Replacements in a nanobody modelled against a Phaffomycetaceae UBC core domain

The target was a UBC core domain-containing protein from Phaffomycetaceae, possibly a single domain of it.

Target sequence: MSIRQRILKEYRTLEYNKLPGIEVILTENLHQFYADLKITDNDLYPNTYRLKISIPEDYPFVAPVVVFVRDEDEGINEIPIHPHIYSNGHICLDLLGPGWVPVQTVSSLLLSIQSILASNDRNERPPDDERYCKGAPKNPTKTRFTYHDETV

Starting nanobody (VHH), numbered sequentially along the chain: QVQLQESGGGLVQAGGSLRLSCAASGTITSNQVMGWYRQAPGKEREFVATINTGGRTLYADSVKGRFTISRDNAKNTVYLQMNSLKPEDTAVYYCAVLDIDDLSLDDDNDYWGQGTQVTVSS

Predicted structure:
Amino acid sequence: MSIRQRILKEYRTLEYNKLPGIEVILTENLHQFYADLKITDNDLYPNTYRLKISIPEDYPFVAPVVVFVRDEDEGINEIPIHPHIYSNGHICLDLLGPGWVPVQTVSSLLLSIQSILASNDRNERPPDDERYCKGAPKNPTKTRFTYHDETV
Amino acid sequence: QVQLQESGGGLVQAGGSLRLSCAASGTITSNQVMGWYRQAPGKEREFVATINTGGRTLYADSVKGRFTISRDNAKNTVYLQMNSLKPEDTAVYYCAVLDIDDLSLDDDNDYWGQGTQVTVSS
Repeated sequence: MSIRQRILKEYRTLEYNKLPGIEVILTENLHQFYADLKITDNDLYPNTYRLKISIPEDYPFVAPVVVFVRDEDEGINEIPIHPHIYSNGHICLDLLGPGWVPVQTVSSLLLSIQSILASNDRNERPPDDERYCKGAPKNPTKTRFTYHDETV
Repeated sequence: QVQLQESGGGLVQAGGSLRLSCAASGTITSNQVMGWYRQAPGKEREFVATINTGGRTLYADSVKGRFTISRDNAKNTVYLQMNSLKPEDTAVYYCAVLDIDDLSLDDDNDYWGQGTQVTVSS
């Protein structure tokens, strides 16, 4: 199966088997999706939050690039505050890096991100947020995250 | 096992219309959609339209408003009404029965027709 056929299959699945609280938004670029998340069971997250999903050419052997973004023209004004989500939208989640396995899908990844928001009770950024955001590359897969229980 | 029989292709002038038909043998389940893909020479196969057993449709942006997919569940047949045809629509059009289960990592449950040529002259 080509990368294009795989992307179209995952899009077809997302459209016909809608994930609750998640709206997928296509662009003209098949390698780039948006997903709008609504969290109904956590008062920390009352807004709609937008993910930008970029599918690399070597997917599914590497993870998609997934970041939170703002879009003020569409009323997407906030990046969710979470101990694993930086203020620039980068997500410190093992599944997006060393924990990725080829059997994972965009659907499973979106559900995981929704779950970390739904289960969170800490209204804070990662402790290194300011330092990270000043030095971070645009593409988070080029960043070595420090995964510490005490800090995150 | 599903077999697909396509018809309705041909040559048409720009601005014209064609109606493609595809009859499927065998059982089409609620975990499958029927639809149309197309492939122009030297290009990758691209999505055109799909429809599930409940009648929910999905279209590529390039064909929205011009193409209409429909199905007759009793005949296991899908139709593609193509209006306002453009030279860019010239391709081999493939009927497909495709799985929508996101746990499938292969295409063993996907079935393809032989294709029918659609040629739109300017």

All structures and binding effects described here were predicted by computation, and none was measured in the laboratory.

The first mutant of the nanobody changed I to P at position 51, L to A at 98 and D to A at 101. It was predicted to impair binding severely and gave no reliable model of the complex. In the parent sequence, I51 in CDR2 formed a backbone hydrogen bond with target Y16, while in CDR3 L98 lay against target R12 and D101 grazed target K9 and T13. Proline may have distorted the backbone, or alanine may have left a gap.

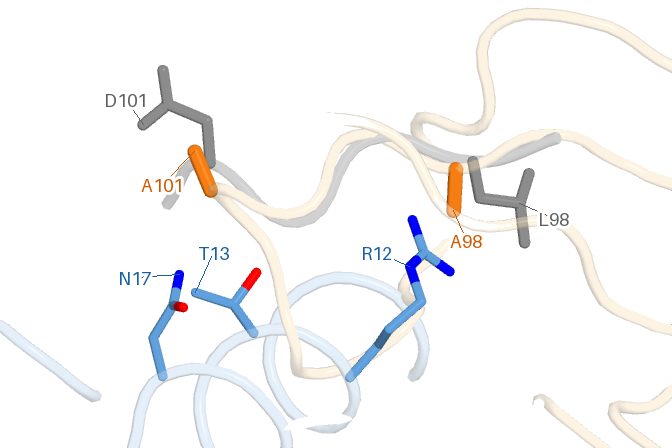
D to A at 101 and L to A at 98, overlaid on the parent pose near target R12, T13 and N17, with old side chains gray, new ones orange and target residues blue. Throughout, dashed lines are the polar contacts of just the one model drawn; only those that persist from model to model count as bonds in the text.

Replacing D with E at both positions 106 and 110 in CDR3 ranked lower, leaving the binding mode uncertain. D106 had only brushed target M1 and K9, and D110 target R12. Such marginal contacts did not explain the cost of replacements that preserved charge.

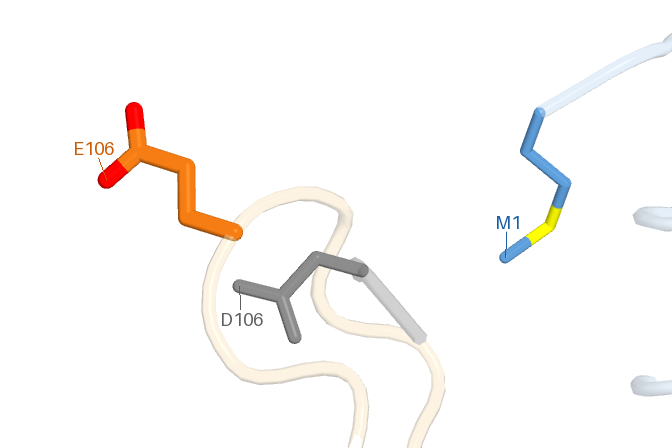
D to E at 106, overlaid on the parent pose beside target M1.

I to R at position 100, with S to T at 104, was strongly disfavored by the calculation. Binder I100 had rested against target R12 and Y16 and made backbone hydrogen bonds with target T13 and N17, whereas S104 was only at the fringe of target K9. The mutant could not be placed reliably, perhaps because it brought a positive charge close to R12.

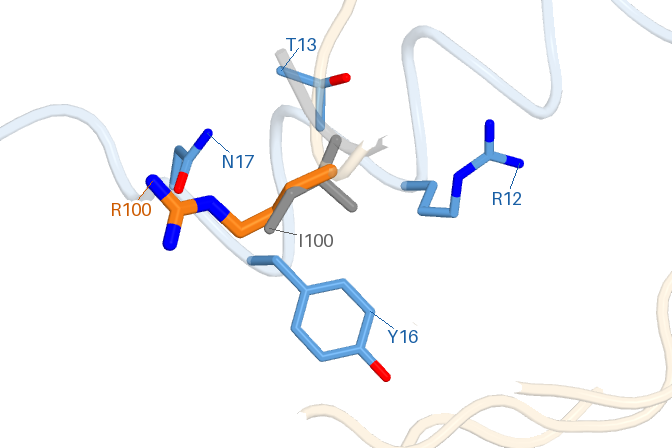
I to R at 100, overlaid on the parent pose among target R12, T13, Y16 and N17.

Another mutant at these sites, I to L at position 100 and S to N at 104, was predicted to impair binding, though less severely. Its placement was also uncertain. Leucine kept the nonpolar character but moved the side-chain branch, so the surface at target R12 and Y16 may have been sensitive to shape. An effect of N104 could not be excluded.

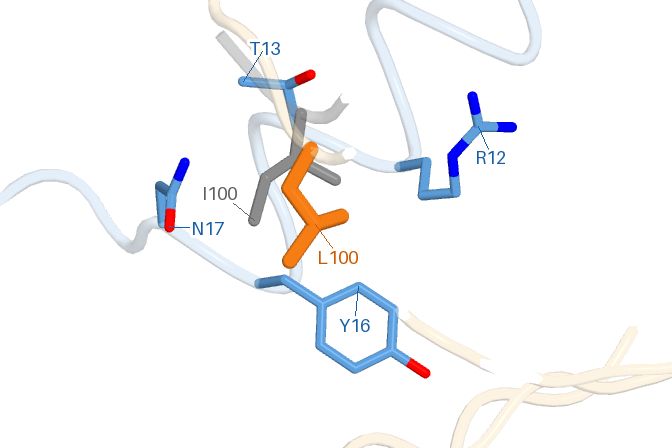
I to L at 100, with target R12, T13, Y16 and N17.

The combination of L to F at position 58, D to E at 99 and N to Y at 109 ranked about level with the parent sequence, which was retained. In CDR2, F58 kept the leucine's contacts with target Y11, E15 and Y16 and also reached target R12 and L26. Binder E99 preserved a backbone hydrogen bond to R12, and position 109 had no persistent contact in either form. The gains may have been offset elsewhere, as framework E44 lost its salt bridge to target R4 and binder I100 no longer lay against R12.

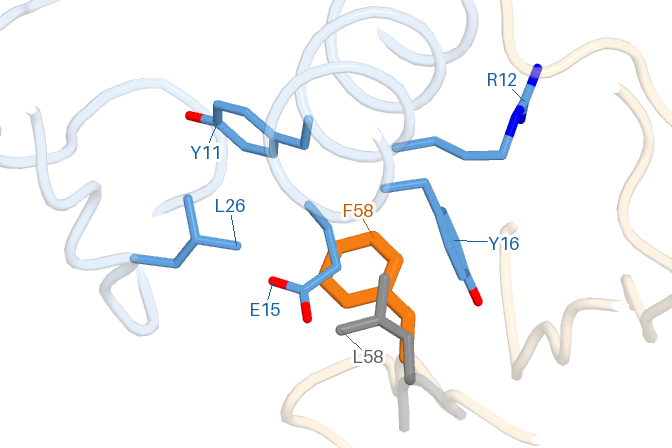
L to F at 58, with target Y11, R12, E15, Y16 and L26.

A large destabilization of the complex was predicted for N to T at position 52 with D to A at 102. Binder N52 had bordered target Y16, and D102 had sat against target T13. Both side chains became shorter and may have fitted less closely, but no dependable model emerged to show this.

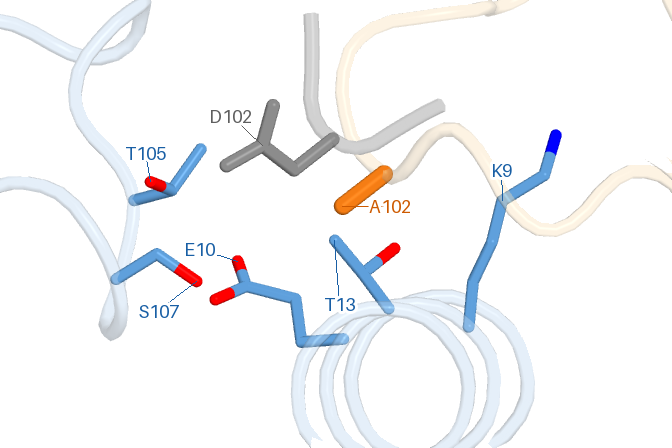
D to A at 102, with target K9, E10, T13, T105 and S107.

T to P at position 50, paired with D to E at 106, ranked far lower and had no well-defined binding mode. T50 in CDR2 had pressed against target Y16 and hydrogen-bonded to it through both side chain and backbone. Proline lacks a hydroxyl and a backbone NH, which plausibly disrupted this arrangement, although the peripheral E106 had also appeared in an earlier disfavored mutant.

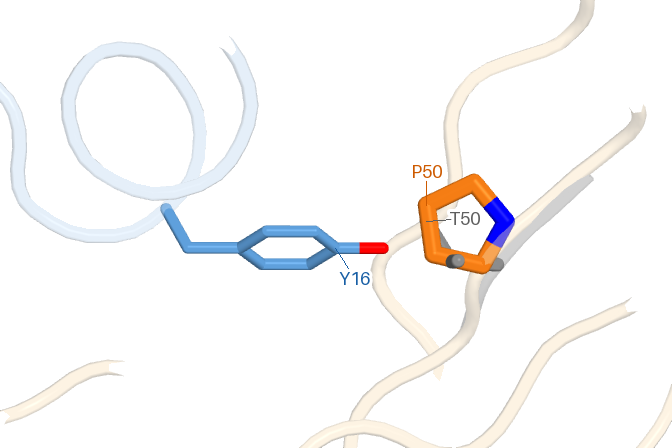
T to P at 50, overlaid on the parent pose next to target Y16.

The calculation heavily disfavored V to F at position 33 together with L to Q at 98, and produced no credible complex. V33 in CDR1 had touched target R12 and Y16, with binder L98 also against R12. A phenyl ring may have been too bulky there, and glutamine gave up a nonpolar contact without supplying a charge complementary to the arginine.

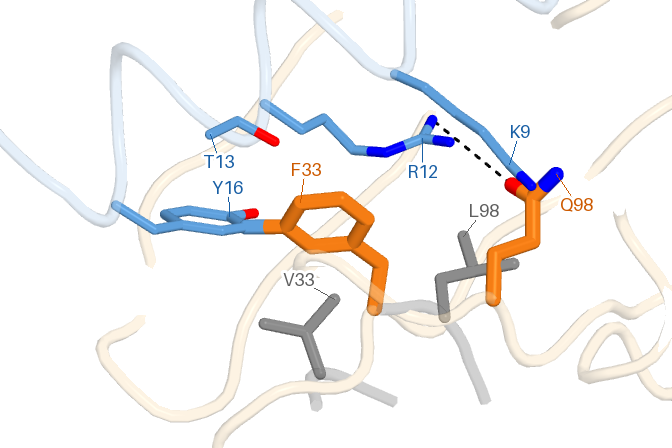
V to F at 33 and L to Q at 98, with target K9, R12, T13 and Y16.

Changing T to I at position 50 and S to I at 104 was predicted to impair binding greatly, with no reliable placement. Isoleucine retained threonine's branching but not the hydroxyl that had bonded to target Y16. Both replacements at position 50 thus pointed to a need for that group, though neither was tested alone, and I104 also added nonpolar bulk near target K9.

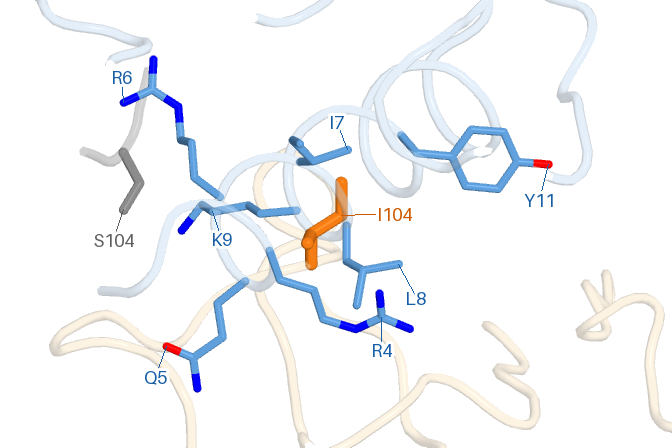
S to I at 104, overlaid on the parent pose near target residues including R4, Q5, R6, L8 and K9.

R to W at position 56 with D to R at 102 ranked far below the parent sequence, and its orientation was unresolved. R56 in CDR2 had hydrogen-bonded to the backbone of target E15, lain along target Y16 and bonded to it through its own backbone. Its removal would have ended a like-charge approach to target K18, but probably sacrificed more useful contacts. The charge reversal beside target T13 may also have been costly.

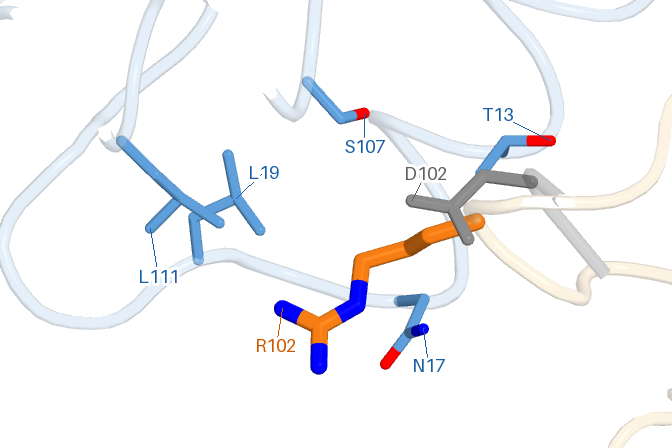
D to R at 102, with target T13, N17, L19, S107 and L111.

A mutant carrying R to Y at position 56, L to T at 58 and D to E at 102 was predicted to destabilize the complex markedly. No trustworthy model was obtained. Besides removing the arginine, it placed a small polar residue where binder L58 had covered target Y11, E15 and Y16, and lengthened the acid beside target T13. Any of these could have contributed.

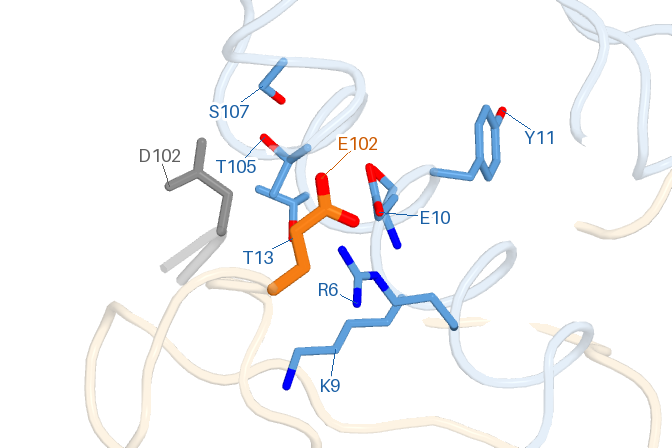
D to E at 102, overlaid on the parent pose near target residues including K9, E10, T13 and T105.

T to K at position 57 and I to Q at 100 were together strongly disfavored, again without a settled binding mode. T57 in CDR2 had made only glancing contact with target Y16. The more likely cause was the loss of binder I100 from target R12 and Y16, since a polar amide is a poor substitute for a branched hydrocarbon.

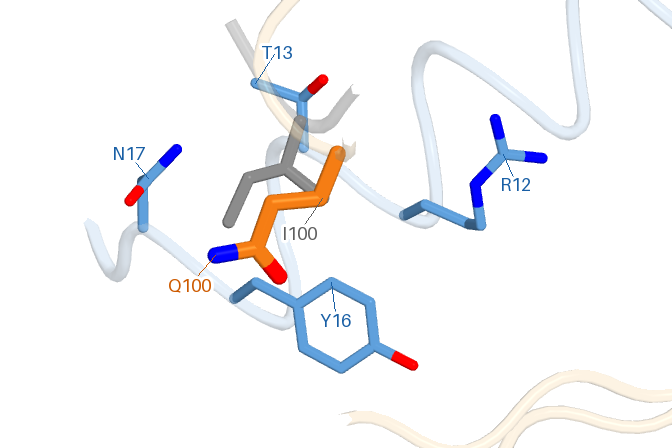
I to Q at 100, with target R12, T13, Y16 and N17.

Binding was predicted to be greatly impaired by R to T at position 56 with L to I at 105, and the mutant could not be positioned with confidence. Threonine was probably too short to reproduce the arginine's hydrogen bond to the backbone of target E15. The second replacement reshaped a CDR3 side chain that had leaned on target R6 and V103.

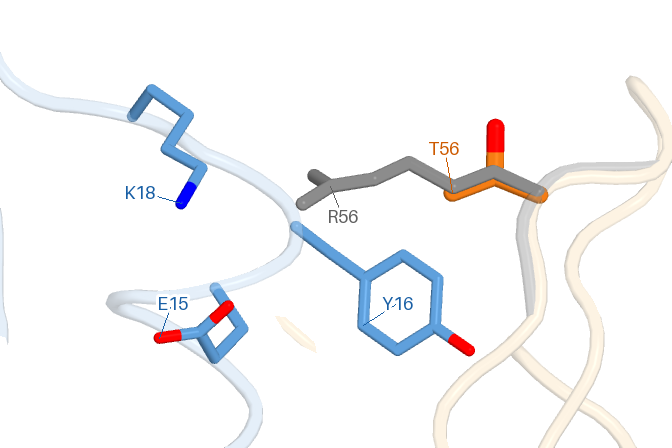
R to T at 56, overlaid on the parent pose with target E15, Y16 and K18.

L to F at position 58, L to E at 98 and L to V at 103 were together predicted to improve binding, and this mutant became the parent sequence. The nanobody shifted on the target. Where L98 had simply touched target R12, E98 formed salt bridges with target K9 and R12, an apparently good match for these basic helix residues. F58 added contact with R12 and a backbone hydrogen bond to target Y16. Binder V103 settled against target R6, K9 and E10, whereas the leucine had made no lasting contact. Binder D101 gained a hydrogen bond to target N17, while the E44 salt bridge to target R4 and the D99 backbone bond to R12 were lost.

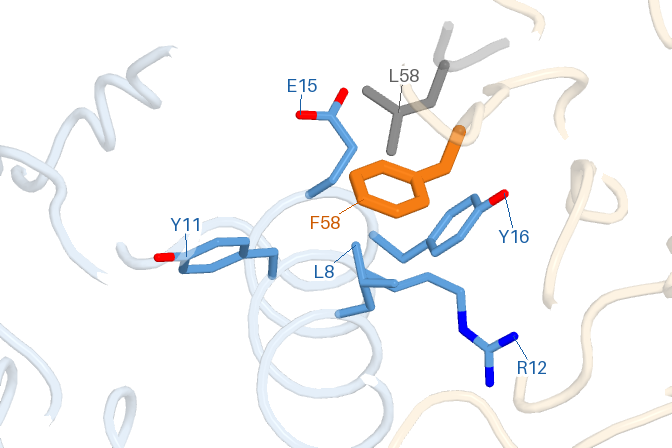
L to F at 58, with target L8, Y11, R12, E15 and Y16.

D to S at position 102 with L to D at 105 ranked higher and was carried forward. Binder D102 had by then only skimmed target K9, and S102 lightly touched target K9, R12 and T13. D105 sat more closely against target M1 than the leucine had. Elsewhere, binder E44 gained a hydrogen bond to target S2, F58 reached target L8, and S104 made a backbone hydrogen bond with K9, although D101 lost its bond to target N17. The benefit may have come from these wider adjustments as much as from either new side chain.

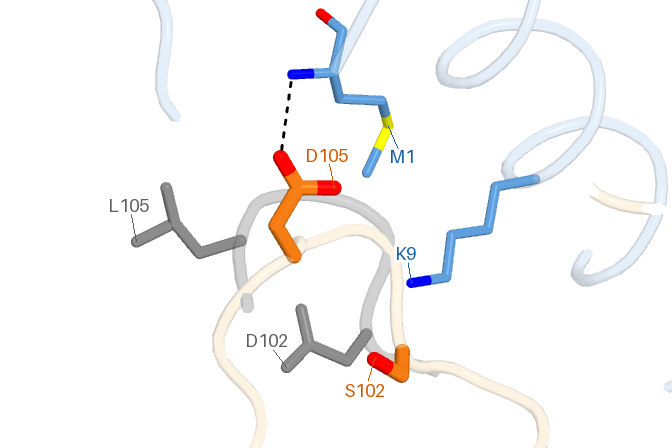
L to D at 105 and D to S at 102, with target M1 and K9.

The reversions E to L at position 98, S to D at 102 and D to L at 105 were predicted to destabilize the complex severely and were not kept. This mutant had no reliable binding mode, yet differed only at position 98 from the previous parent sequence, which had one. That comparison singled out binder E98 as important in this background, most likely for its salt bridges to target K9 and R12.

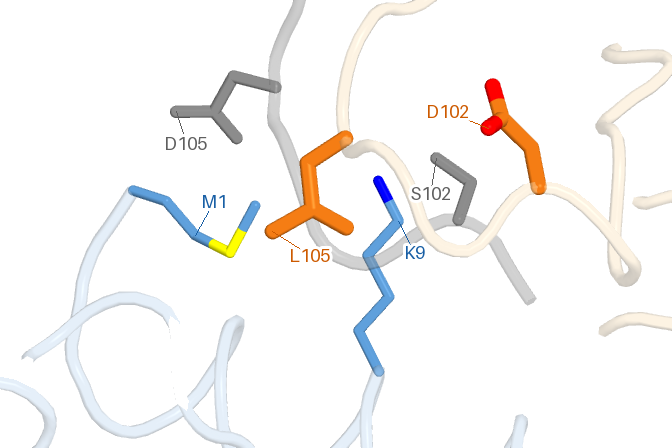
D to L at 105 and S to D at 102, overlaid on the parent pose with target M1 and K9.

V to A at position 33 with D to H at 101 was favored by the calculation, and both replacements were retained. The smaller A33 still touched target Y16, and H101 hydrogen-bonded to target N17, which the aspartate had only grazed in the parent sequence. Binder F58 reached target L26, and the backbones of D99 and I100 bonded to target K9 and N17, respectively. Binder T50 lost contact with target R12, and I51 lost its backbone bond to Y16. Alanine may have allowed closer seating, but its contribution could not be separated from that of histidine.

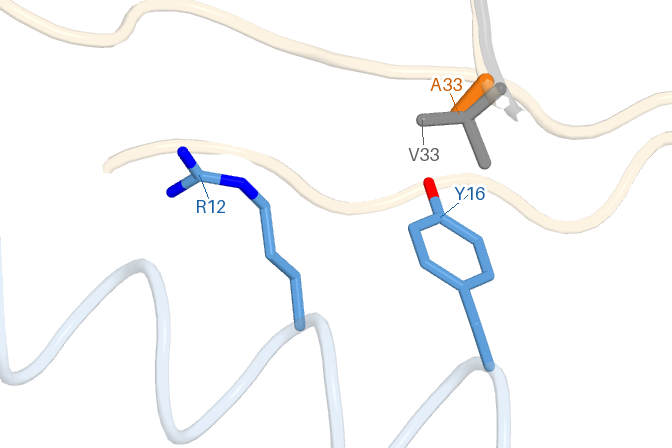
V to A at 33, with target R12 and Y16.

This last mutant was the best design, ranking far higher than the starting nanobody with a confidently predicted interface. It carried A33, F58, E98, H101, S102, V103 and D105.

Final sequence: QVQLQESGGGLVQAGGSLRLSCAASGTITSNQAMGWYRQAPGKEREFVATINTGGRTFYADSVKGRFTISRDNAKNTVYLQMNSLKPEDTAVYYCAVEDIHSVSDDDDNDYWGQGTQVTVSS

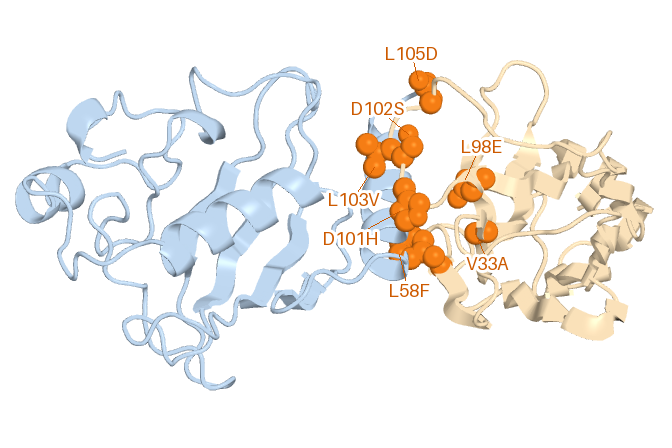
The whole final complex, with the target pale blue, the binder pale orange and side chains that differ from the start as orange spheres.

Overall, the predictions favored a binder that surrounded target Y16 and complemented the charges of target K9 and R12. The clearest evidence was for glutamate at binder position 98, bridging both basic residues. Around Y16, the favored arrangement was a small side chain at 33, the hydroxyl of T50, N52, the branched nonpolar I100, and R56, which also formed a salt bridge with target E15 in the final model. An aromatic ring at 58 covered target Y11, R12, E15 and L26, and a compact valine at 103 fitted against target R6, K9, E10, T13 and T105. Polar residues completed the edges, with H101 at target N17, S102 at K9 and D105 at M1. The framework contributed Y37 at target R12, F47 at L8 and R12, E44 at S2 and D61 at R4.

The predictions disfavored mutants with proline at binder positions 50 or 51, a large ring at 33, an uncharged residue in place of E98, or any tested substitute for T50, R56 or I100. Because replacements were always made in groups, most of these preferences were inferred from combinations and remain tentative for individual residues.